The target is a MarR family transcription regulator from Streptococcus. The site in question is mostly helical, formed by the protein's C-terminal stretch together with a smaller patch from earlier in the chain.

Target sequence: MRGSRFKDISIKEMHTIDVIGKFPDVTPSQVSKELLVILGTVTTSLNNLERKAYIERIRSEQDRRVVHLHLTKKGRLVHRLHKRFHKAMVEKIIDGVSKEEMDVMSKGLTNLYQFLEDLK

The starting design was a 67-residue minibinder with an N-terminal loop and two helices: SPLPQPENLGSLSRKERIELLIAQTKVIIDLLYELREEAQGDPEKAQEIADAIQAMKDFLEILEDAQ

Folding the sequences together gives this model.
């Protein structure tokens, strides 16, 4: 059950699985860019996930130096379960947020945007 | 990109408010990527911006799951 800790997948490894599931044929370099984490750290996560049979590496036919990442059936199952649990949890949390509270959030985002624009 | 702003916030449904928050968050993420690119000569600043991007992406996922 996703409600408890996954015994063989870390939080960082789950972020890696999510990127691979979201972006078909993603490369390790692209995962590094998407997660904003150095490639060495990504490589470690990929090695562990491949060893645990959650992902596979597919070498490009067009350029053998390029490796594409795919989720295995096991990886797709975990990705789907994680998304379902996350969505159910978020829905429970958001049900208690009023329209007025959402307007406060929008004002906060507006303030943040203005602050960031002023930094340019 | 300019930040999305509604003409009449009070008239928006709950669903429309979530859609607005999503749109605003995406614009902020794009702006943060632009700022990170400009900070490439300052590794500590670039990392602070990267952390902010990740926090905003986490918030965006929450909003998208709430639809």
């Amino acid at each position: 059950m996703r409600g408890s800790r996954f015994k063989d997948i870390s939080i960082k490894e789950m972020h890696t699985i999510d990127v691979i599931g979201k972006f078909p044929d993603v490369t390790p370099s692209q995962v590094s860019k998407e997660l904003l984490v150095i490639l060495g750290t990504v490589t470690t996560s990929l090695n562990n996930l491949e060893r645990k049979a959650y992902i596979e590496r597919i070498r490009s036919e067009q350029d053998r130096r390029v490796v594409h990442l795919h989720l295995t059936k096991k990886g797709r199952l975990v990705h789907r379960l994680h998304k379902r649990f996350h969505k159910a949890m978020v829905e429970k949390i958001i049900d208690g947020v009023s329209k007025e509270e959402m307007d406060v959030m929008s004002k906060g985002l507006t303030n943040l945007y203005q602050f960031l624009e002023d930094l340019k | 990109s300019p930040l999305p702003q509604p003409e009449n916030l009070g008239s928006l449904s709950r669903k429309e408010r979530i859609e607005l928050l999503i749109a605003q968050t995406k614009v902020i993420i794009d702006l943060l990527y632009e700022l990170r690119e400009e900070a490439q000569g300052d590794p500590e600043k670039a990392q602070e911006i990267a952390d902010a991007i990740q926090a905003m992406k986490d918030f965006l996922e929450i909003l998208e799951d709430a639809q």

Every structure and binding effect described here was computed, and none was measured in an experiment. Each step made replacements in the best binder so far, called the template.

## Step 1: L3F + D65A

In the binder's loop, L3 lay against target T110 and Y113. In its second helix, D65 hydrogen-bonded to target H86 and touched K87 and V90. The pair of replacements scored level with the template, which stayed. F3 added target L109, but loop hydrogen bonds from binder S1 and Q5 vanished. A65 lost the bond to H86 while keeping a backbone bond to K87. Gains and losses may have cancelled.

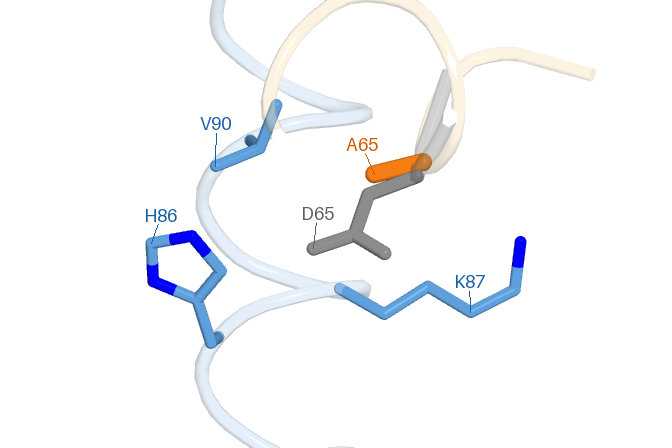
D65A beside target H86, K87 and V90, with the old side chain gray, the new one orange and target residues blue. In every panel, a dashed line is a polar contact in that particular model; a bond that most other predictions lack is treated as absent in the text.

## Step 2: R14Q + R17N + D65I

Both arginines sat in the first helix: R14 hydrogen-bonded to the target backbone at I94 and V97, and R17 formed a salt bridge with target D103. D65 bonded to target H86. Predicted affinity was lower. The shorter, neutral Q14 and N17 gave up those polar links, as did I65, which probably explains the decline.

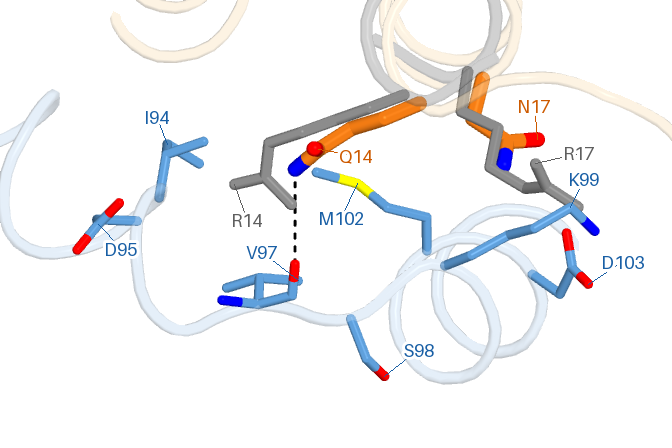
R14Q and R17N near target I94, V97, M102 and D103.

## Step 3: L32V + A50V + F59Y

Binder L32, A50 and F59 rested against target L116, L36 and L109, respectively. The variant came out far behind in the prediction. V50 kept its partner, but V32 hardly reached L116, Y59 shifted to target M105, and binder I28 lost target L112. Looser hydrophobic packing is a plausible cause.

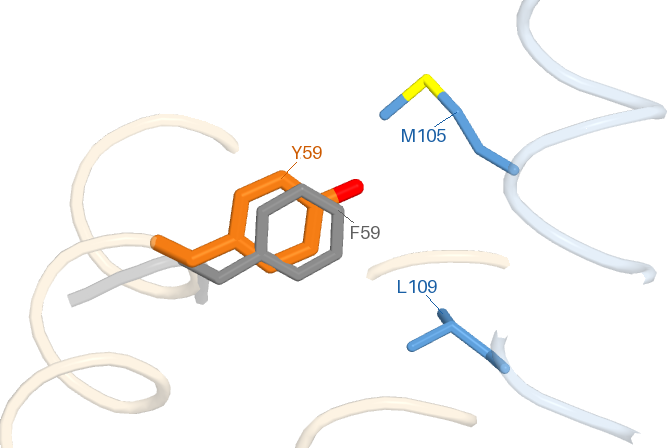
F59Y with target M105 and L109.

## Step 4: V27M + I28W + Q67E

In the first helix, V27 touched target Y113, and I28 nestled among target L109, L112 and Y113. The terminal Q67 made a backbone hydrogen bond to target K87. This design was far inferior by the score, and it could not be placed reliably on the target. Tryptophan may be too bulky for the space I28 filled, although it was not tested alone.

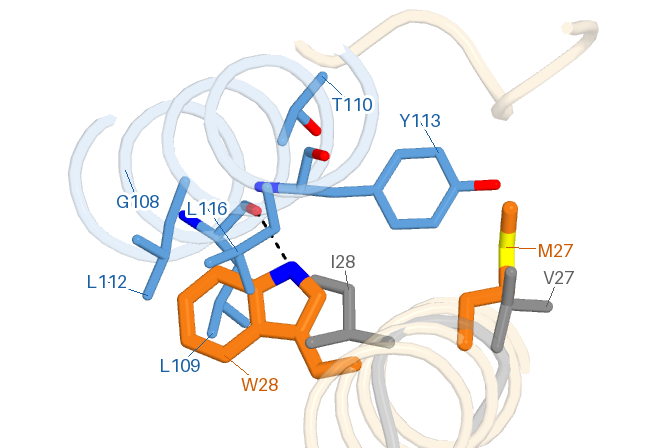
I28W and V27M with target L109, L112 and Y113.

## Step 5: L3W + S13Q

Binder L3 contacted target T110 and Y113, while S13 only grazed target K99. Predicted affinity was essentially unchanged. W3 reached target L109 and hydrogen-bonded to T110, and Q13 had no lasting partner. The larger ring's gains were perhaps offset by the loss of the binder's S1 and Q5 hydrogen bonds and of I28's contact with target Y113.

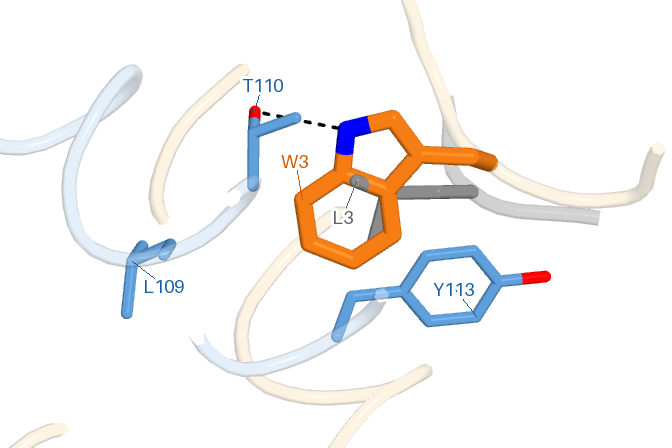
L3W beside target L109, T110 and Y113.

## Step 6: L21V + R36M + E61W

Binder L21 lay across target M102, M105 and S106, R36 brushed target L36, and E61 touched target H86. The result scored far below the template. W61 spread over target H15, H82 and H86, but V21 lost both methionines and M36 made no stable contact. The salt bridge from binder K57 to target E34 also broke. Valine's shorter reach and tryptophan's bulk could each have disturbed the fit.

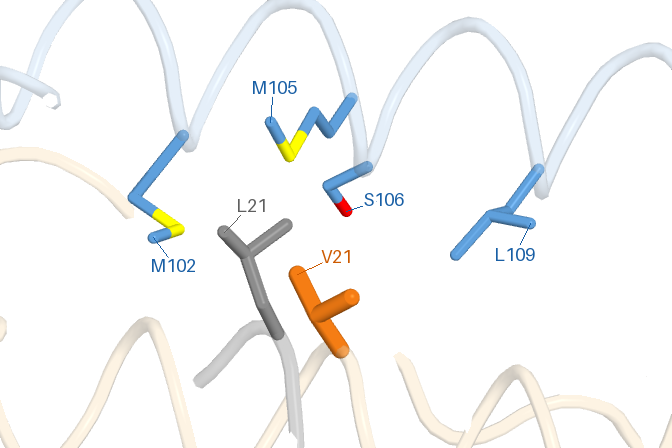
L21V among target M102, M105, S106 and L109.

## Step 7: L3Y + E61R + D65E

Binder L3 sat on target T110 and Y113. E61 and D65 both met target H86, with E61 close to the like charge of target D18. The prediction was roughly a tie. Y3 hydrogen-bonded to target L109 and T110 as the binder's S1 and Q5 bonds disappeared, while R61 and E65 retained H86. Removing the apparent repulsion brought no net benefit in this combination.

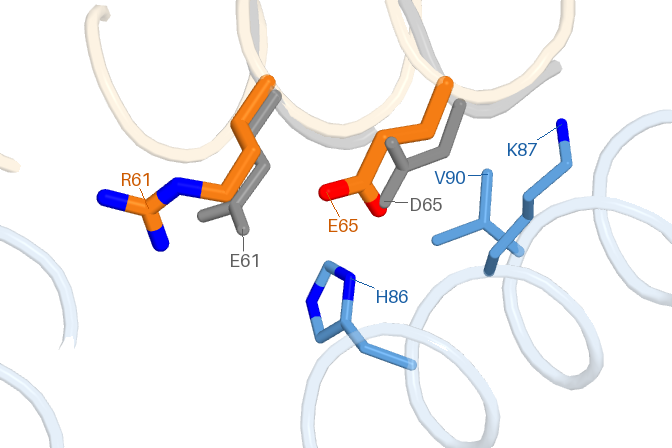
D65E and E61R with target H86, K87 and V90.

## Step 8: Q5H + L9K

In the binder's loop, Q5 hydrogen-bonded to target T110 and L9 leaned on target D103. These replacements were expected to leave affinity about where it was. H5 let go of T110, and K9 touched D103 without forming a salt bridge. New contacts from binder Q24 to target L109 and binder F59 to target M105 may have compensated.

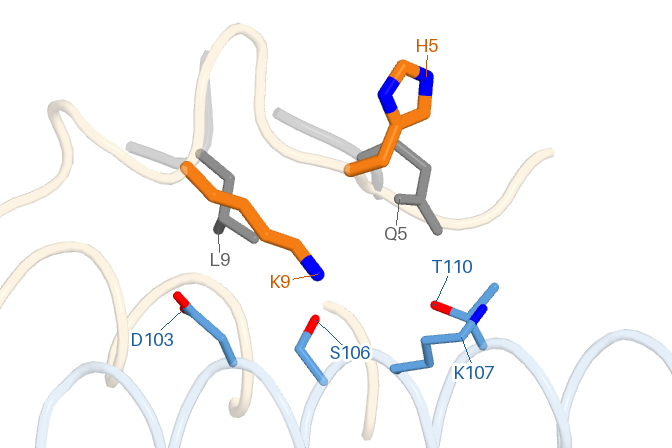
L9K and Q5H near target D103 and T110.

## Step 9: R14V + I28A + K57A

Binder R14 held the target backbone at I94 and V97, I28 sat among target L109, L112 and Y113, and K57 paired with target E34. Predicted affinity was much lower, and the binding arrangement became uncertain. These small side chains probably removed anchors across the interface, though their separate costs are unknown.

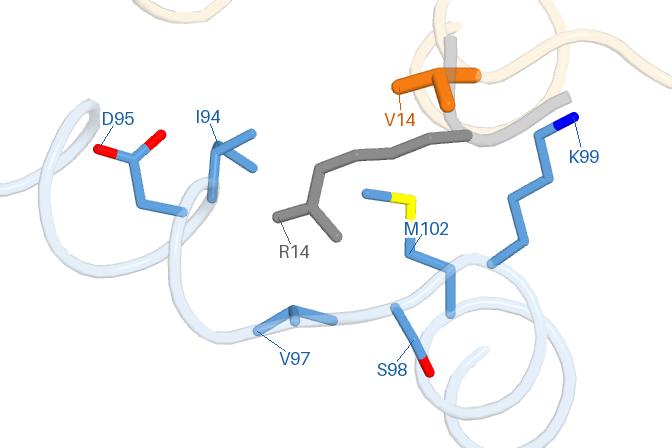
R14V with target I94, V97 and M102.

## Step 10: I18L + V27I + E61S

Binder I18, V27 and E61 touched target M102, Y113 and H86, respectively. The variant scored about the same as the template. L18 and I27 kept their partners, S61 withdrew to the edge of H86, and binder F59 gained target M105. Similar hydrophobic side chains seemed interchangeable here, and the glutamate appeared dispensable.

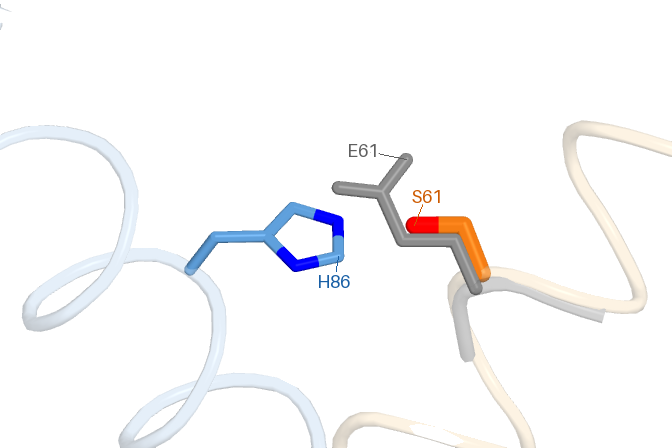
E61S next to target H86.

## Step 11: L9P + Q54H + M56Q

Binder L9 contacted target D103, Q54 skimmed target E34 and L35, and M56 met target L112. Neither variant nor template came out clearly ahead in the prediction, so the starting design remained in place. H54 hydrogen-bonded to the backbone of target L35 and touched L36, possibly balancing the packing that P9 and Q56 surrendered.

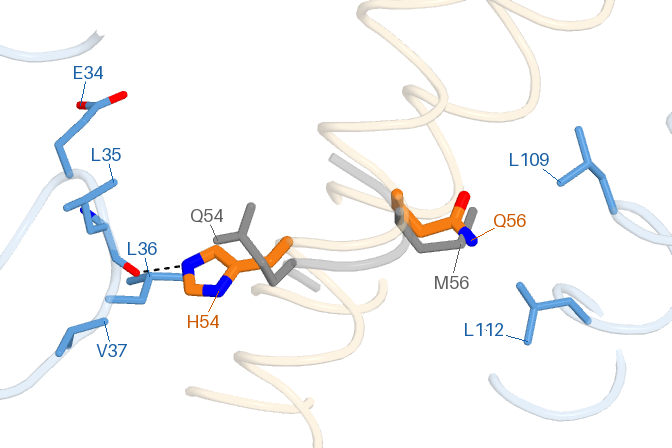
Q54H and M56Q with target L35, L36, L109 and L112.

## Step 12: L3M + Q5I + Q54N

Binder L3 rested on target T110 and Y113, Q5 bonded to T110, and Q54 had only a glancing contact with target E34 and L35. This design came out ahead in the prediction and became the template.

M3 kept Y113, and I5 replaced the hydrogen bond to T110 with nonpolar packing, which threonine's methyl group can support. The backbone bond from binder S1 to Y113 survived. N54 hydrogen-bonded to the backbone of target L35, while binder Q24 and F59 gained target L109 and M105, respectively. Better seating of both the loop and the second helix may explain the gain, but no replacement was isolated.

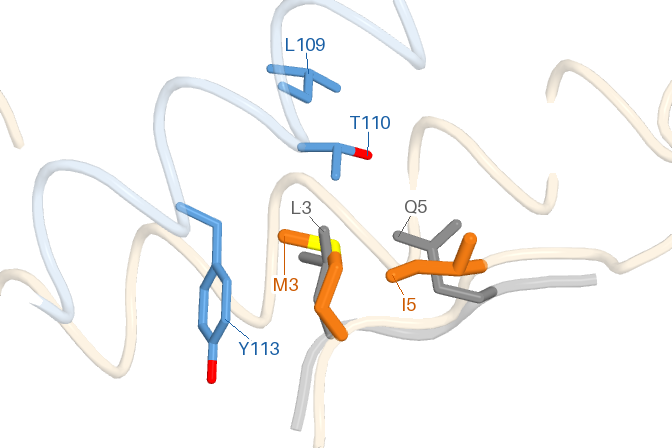
L3M and Q5I beside target L109, T110 and Y113.

## Step 13: L32E + F59L

In the new template, L32 touched target L116 and F59 lay against target M105 and L109. Predicted affinity was higher, and both replacements were carried forward. E32 still contacted L116, presumably through the nonpolar stem of its side chain, whereas L59 scarcely reached its partners. The contacts do not explain this improvement.

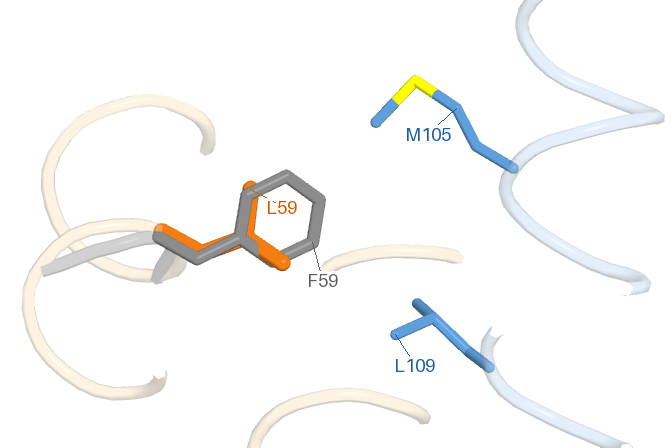
F59L with target M105 and L109.

## Step 14: Q24T + Y33M

Binder Q24 hydrogen-bonded to target S106 and touched L109, while Y33 now lay against target L36. The variant scored far below the template and yielded no trustworthy model of the complex. Threonine may be too short to reach S106 and is less suited to helices, but losing the tyrosine ring could also have mattered.

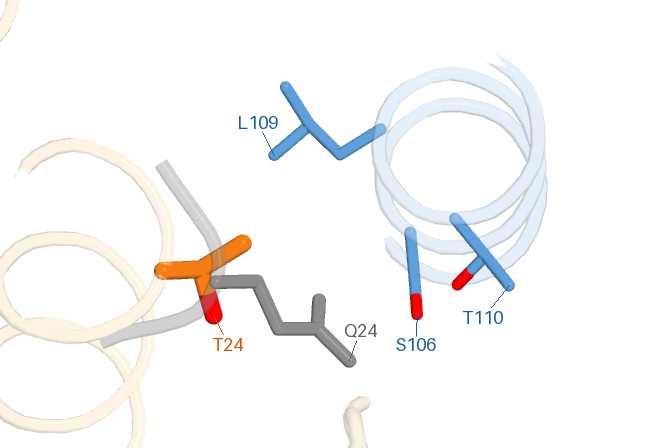
Q24T with target S106, L109 and T110.

## Step 15: M3F + Y33K + N54R

Binder M3 touched target Y113, Y33 covered target L36, and N54 bonded to the backbone of target L35. The combination was expected to reduce affinity sharply. F3 added target L109 and T110, but binder S1 and I5 lost their holds. K33 left L36, R54 lacked the backbone bond, and binder K57 lost its salt bridge. Since F3 had been tolerated in step 1, disruption around target L36 seems the likelier cause.

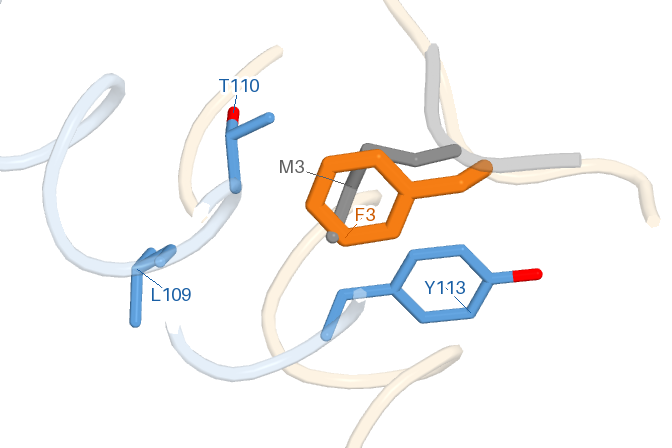
M3F beside target L109, T110 and Y113.

## Step 16: R14M + I28V + A66F

Binder R14 bonded to the target backbone at I94 and V97, I28 contacted target L109, L112 and Y113, and A66 touched I94. The design fell far behind in the prediction. M14 lay along target S98, K99 and M102 without hydrogen bonds, V28 retained only L112, and F66 stayed on I94. Binder K57 and D65 also lost interactions. Nonpolar contact apparently could not make up for the missing polar links and thinner central packing.

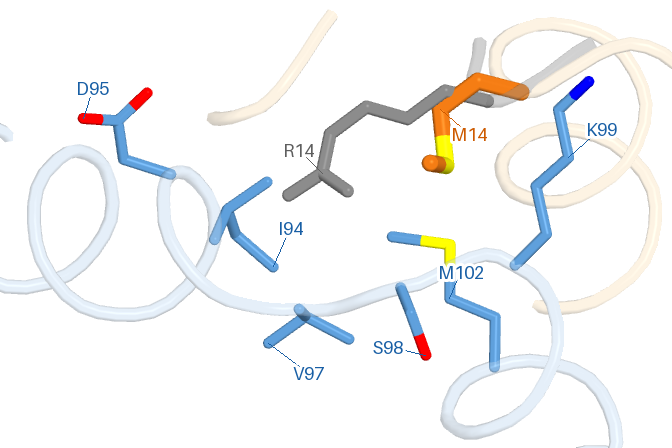
R14M near target I94, V97, S98, K99 and M102.

## Step 17: R17K + E32S + D65E

Binder R17 paired with target D103, E32 touched target L116, and D65 bonded to target H86. By the score, the variant was much inferior. K17 preserved its salt bridge, but S32 and E65 nearly lost contact, and binder K57 no longer formed its own bridge. Despite some new contacts elsewhere, the binder may have been seated less well. E65 had kept H86 in step 7, so its effect probably depends on context.

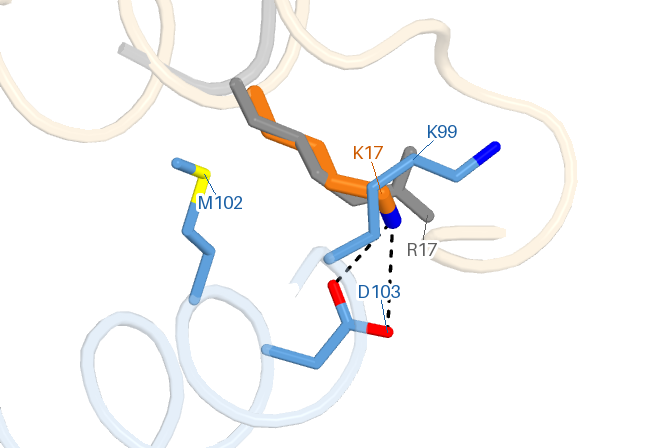
R17K with target K99, M102 and D103.

## Step 18: S1Q + R17L + L35F

Binder S1 made a backbone hydrogen bond to target Y113, R17 bridged to target D103, and the binder's L35 touched target L116. Predicted affinity was far lower, with no dependable placement of the binder. Leucine cannot form the salt bridge, and phenylalanine might crowd L116, but either explanation is tentative.

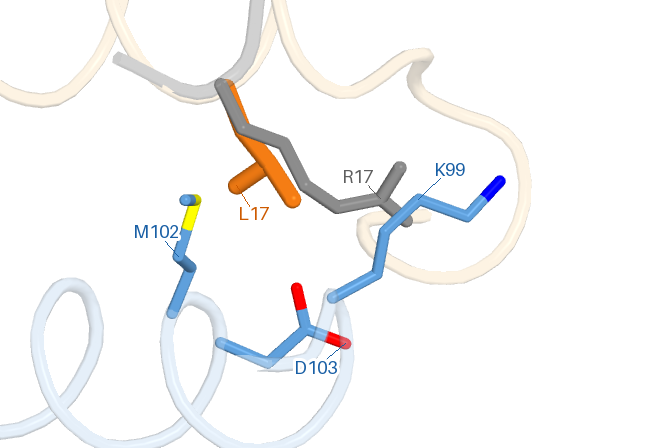
R17L with target K99, M102 and D103.

## Step 19: D58I + L59V

In the second helix, D58 had no persistent target partner, and L59 only brushed target M105 and L109. The pair scored below the template. Neither new residue engaged the target, and binder I5 lost target T110. The contacts explain little, though adjacent beta-branched residues may have destabilized the helix.

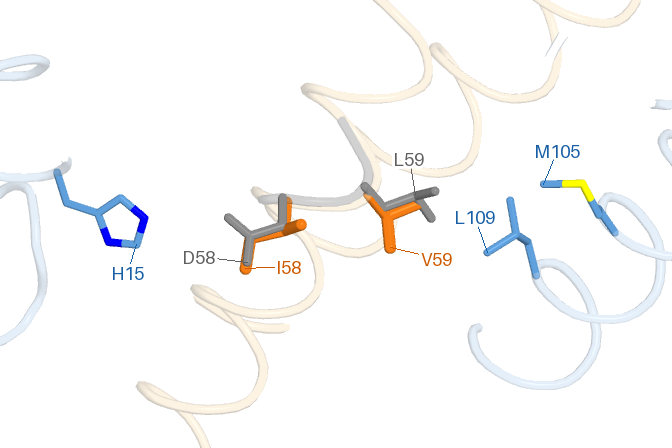
L59V and D58I with target H15, M105 and L109.

## The final design

The best design was the template from step 13, carrying L3M + Q5I + L32E + Q54N + F59L. It came out far ahead of the start in the prediction, and its interface was modelled with confidence.

Final sequence: SPMPIPENLGSLSRKERIELLIAQTKVIIDLEYELREEAQGDPEKAQEIADAINAMKDLLEILEDAQ

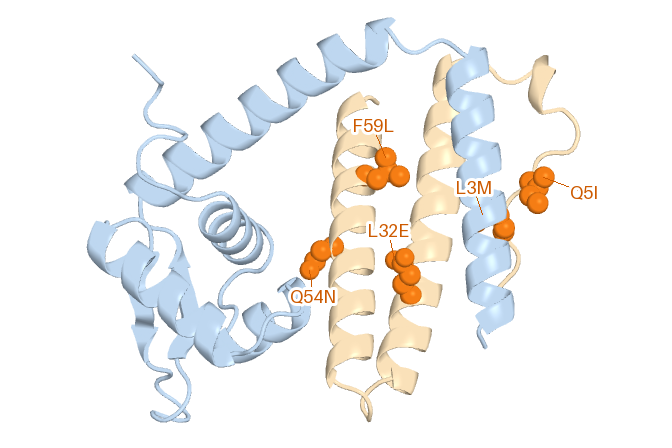
The whole final complex, with the target pale blue, the binder pale orange and side chains that differ from the start as orange spheres.

## What this target wants

The predictions favor a first helix that lays aliphatic side chains along the target from M102 to L116, using binder I18, L21, V27, I28, L31 and L35. Conservative replacements at 18 and 27 were tolerated, while every design that altered L21 or I28 scored far lower.

Around that strip, they favor polar side chains with enough reach: binder R14 for the target backbone at I94 and V97, R17 for target D103, and Q24 for target S106. The target's E34 to L36 patch was best served by binder K57, a hydrogen-bonding N54 and the ring of Y33. Near target H86, binder positions 61 and 65 accepted several alternatives.

In the binder's loop, the favored combination was flexible, nonpolar M3 with I5. Aromatic residues at position 3 always coincided with loss of the S1 hydrogen bond and never with a net gain. E32 and L59 were favored as a pair, whereas designs with valine or serine at 32, or tyrosine or valine at 59, fell behind.

Because replacements always came in groups, these preferences are inferences. The predictions argue most consistently against removing the binder's arginine anchors, resizing I28, or weakening its hold on the target's E34 to L36 patch.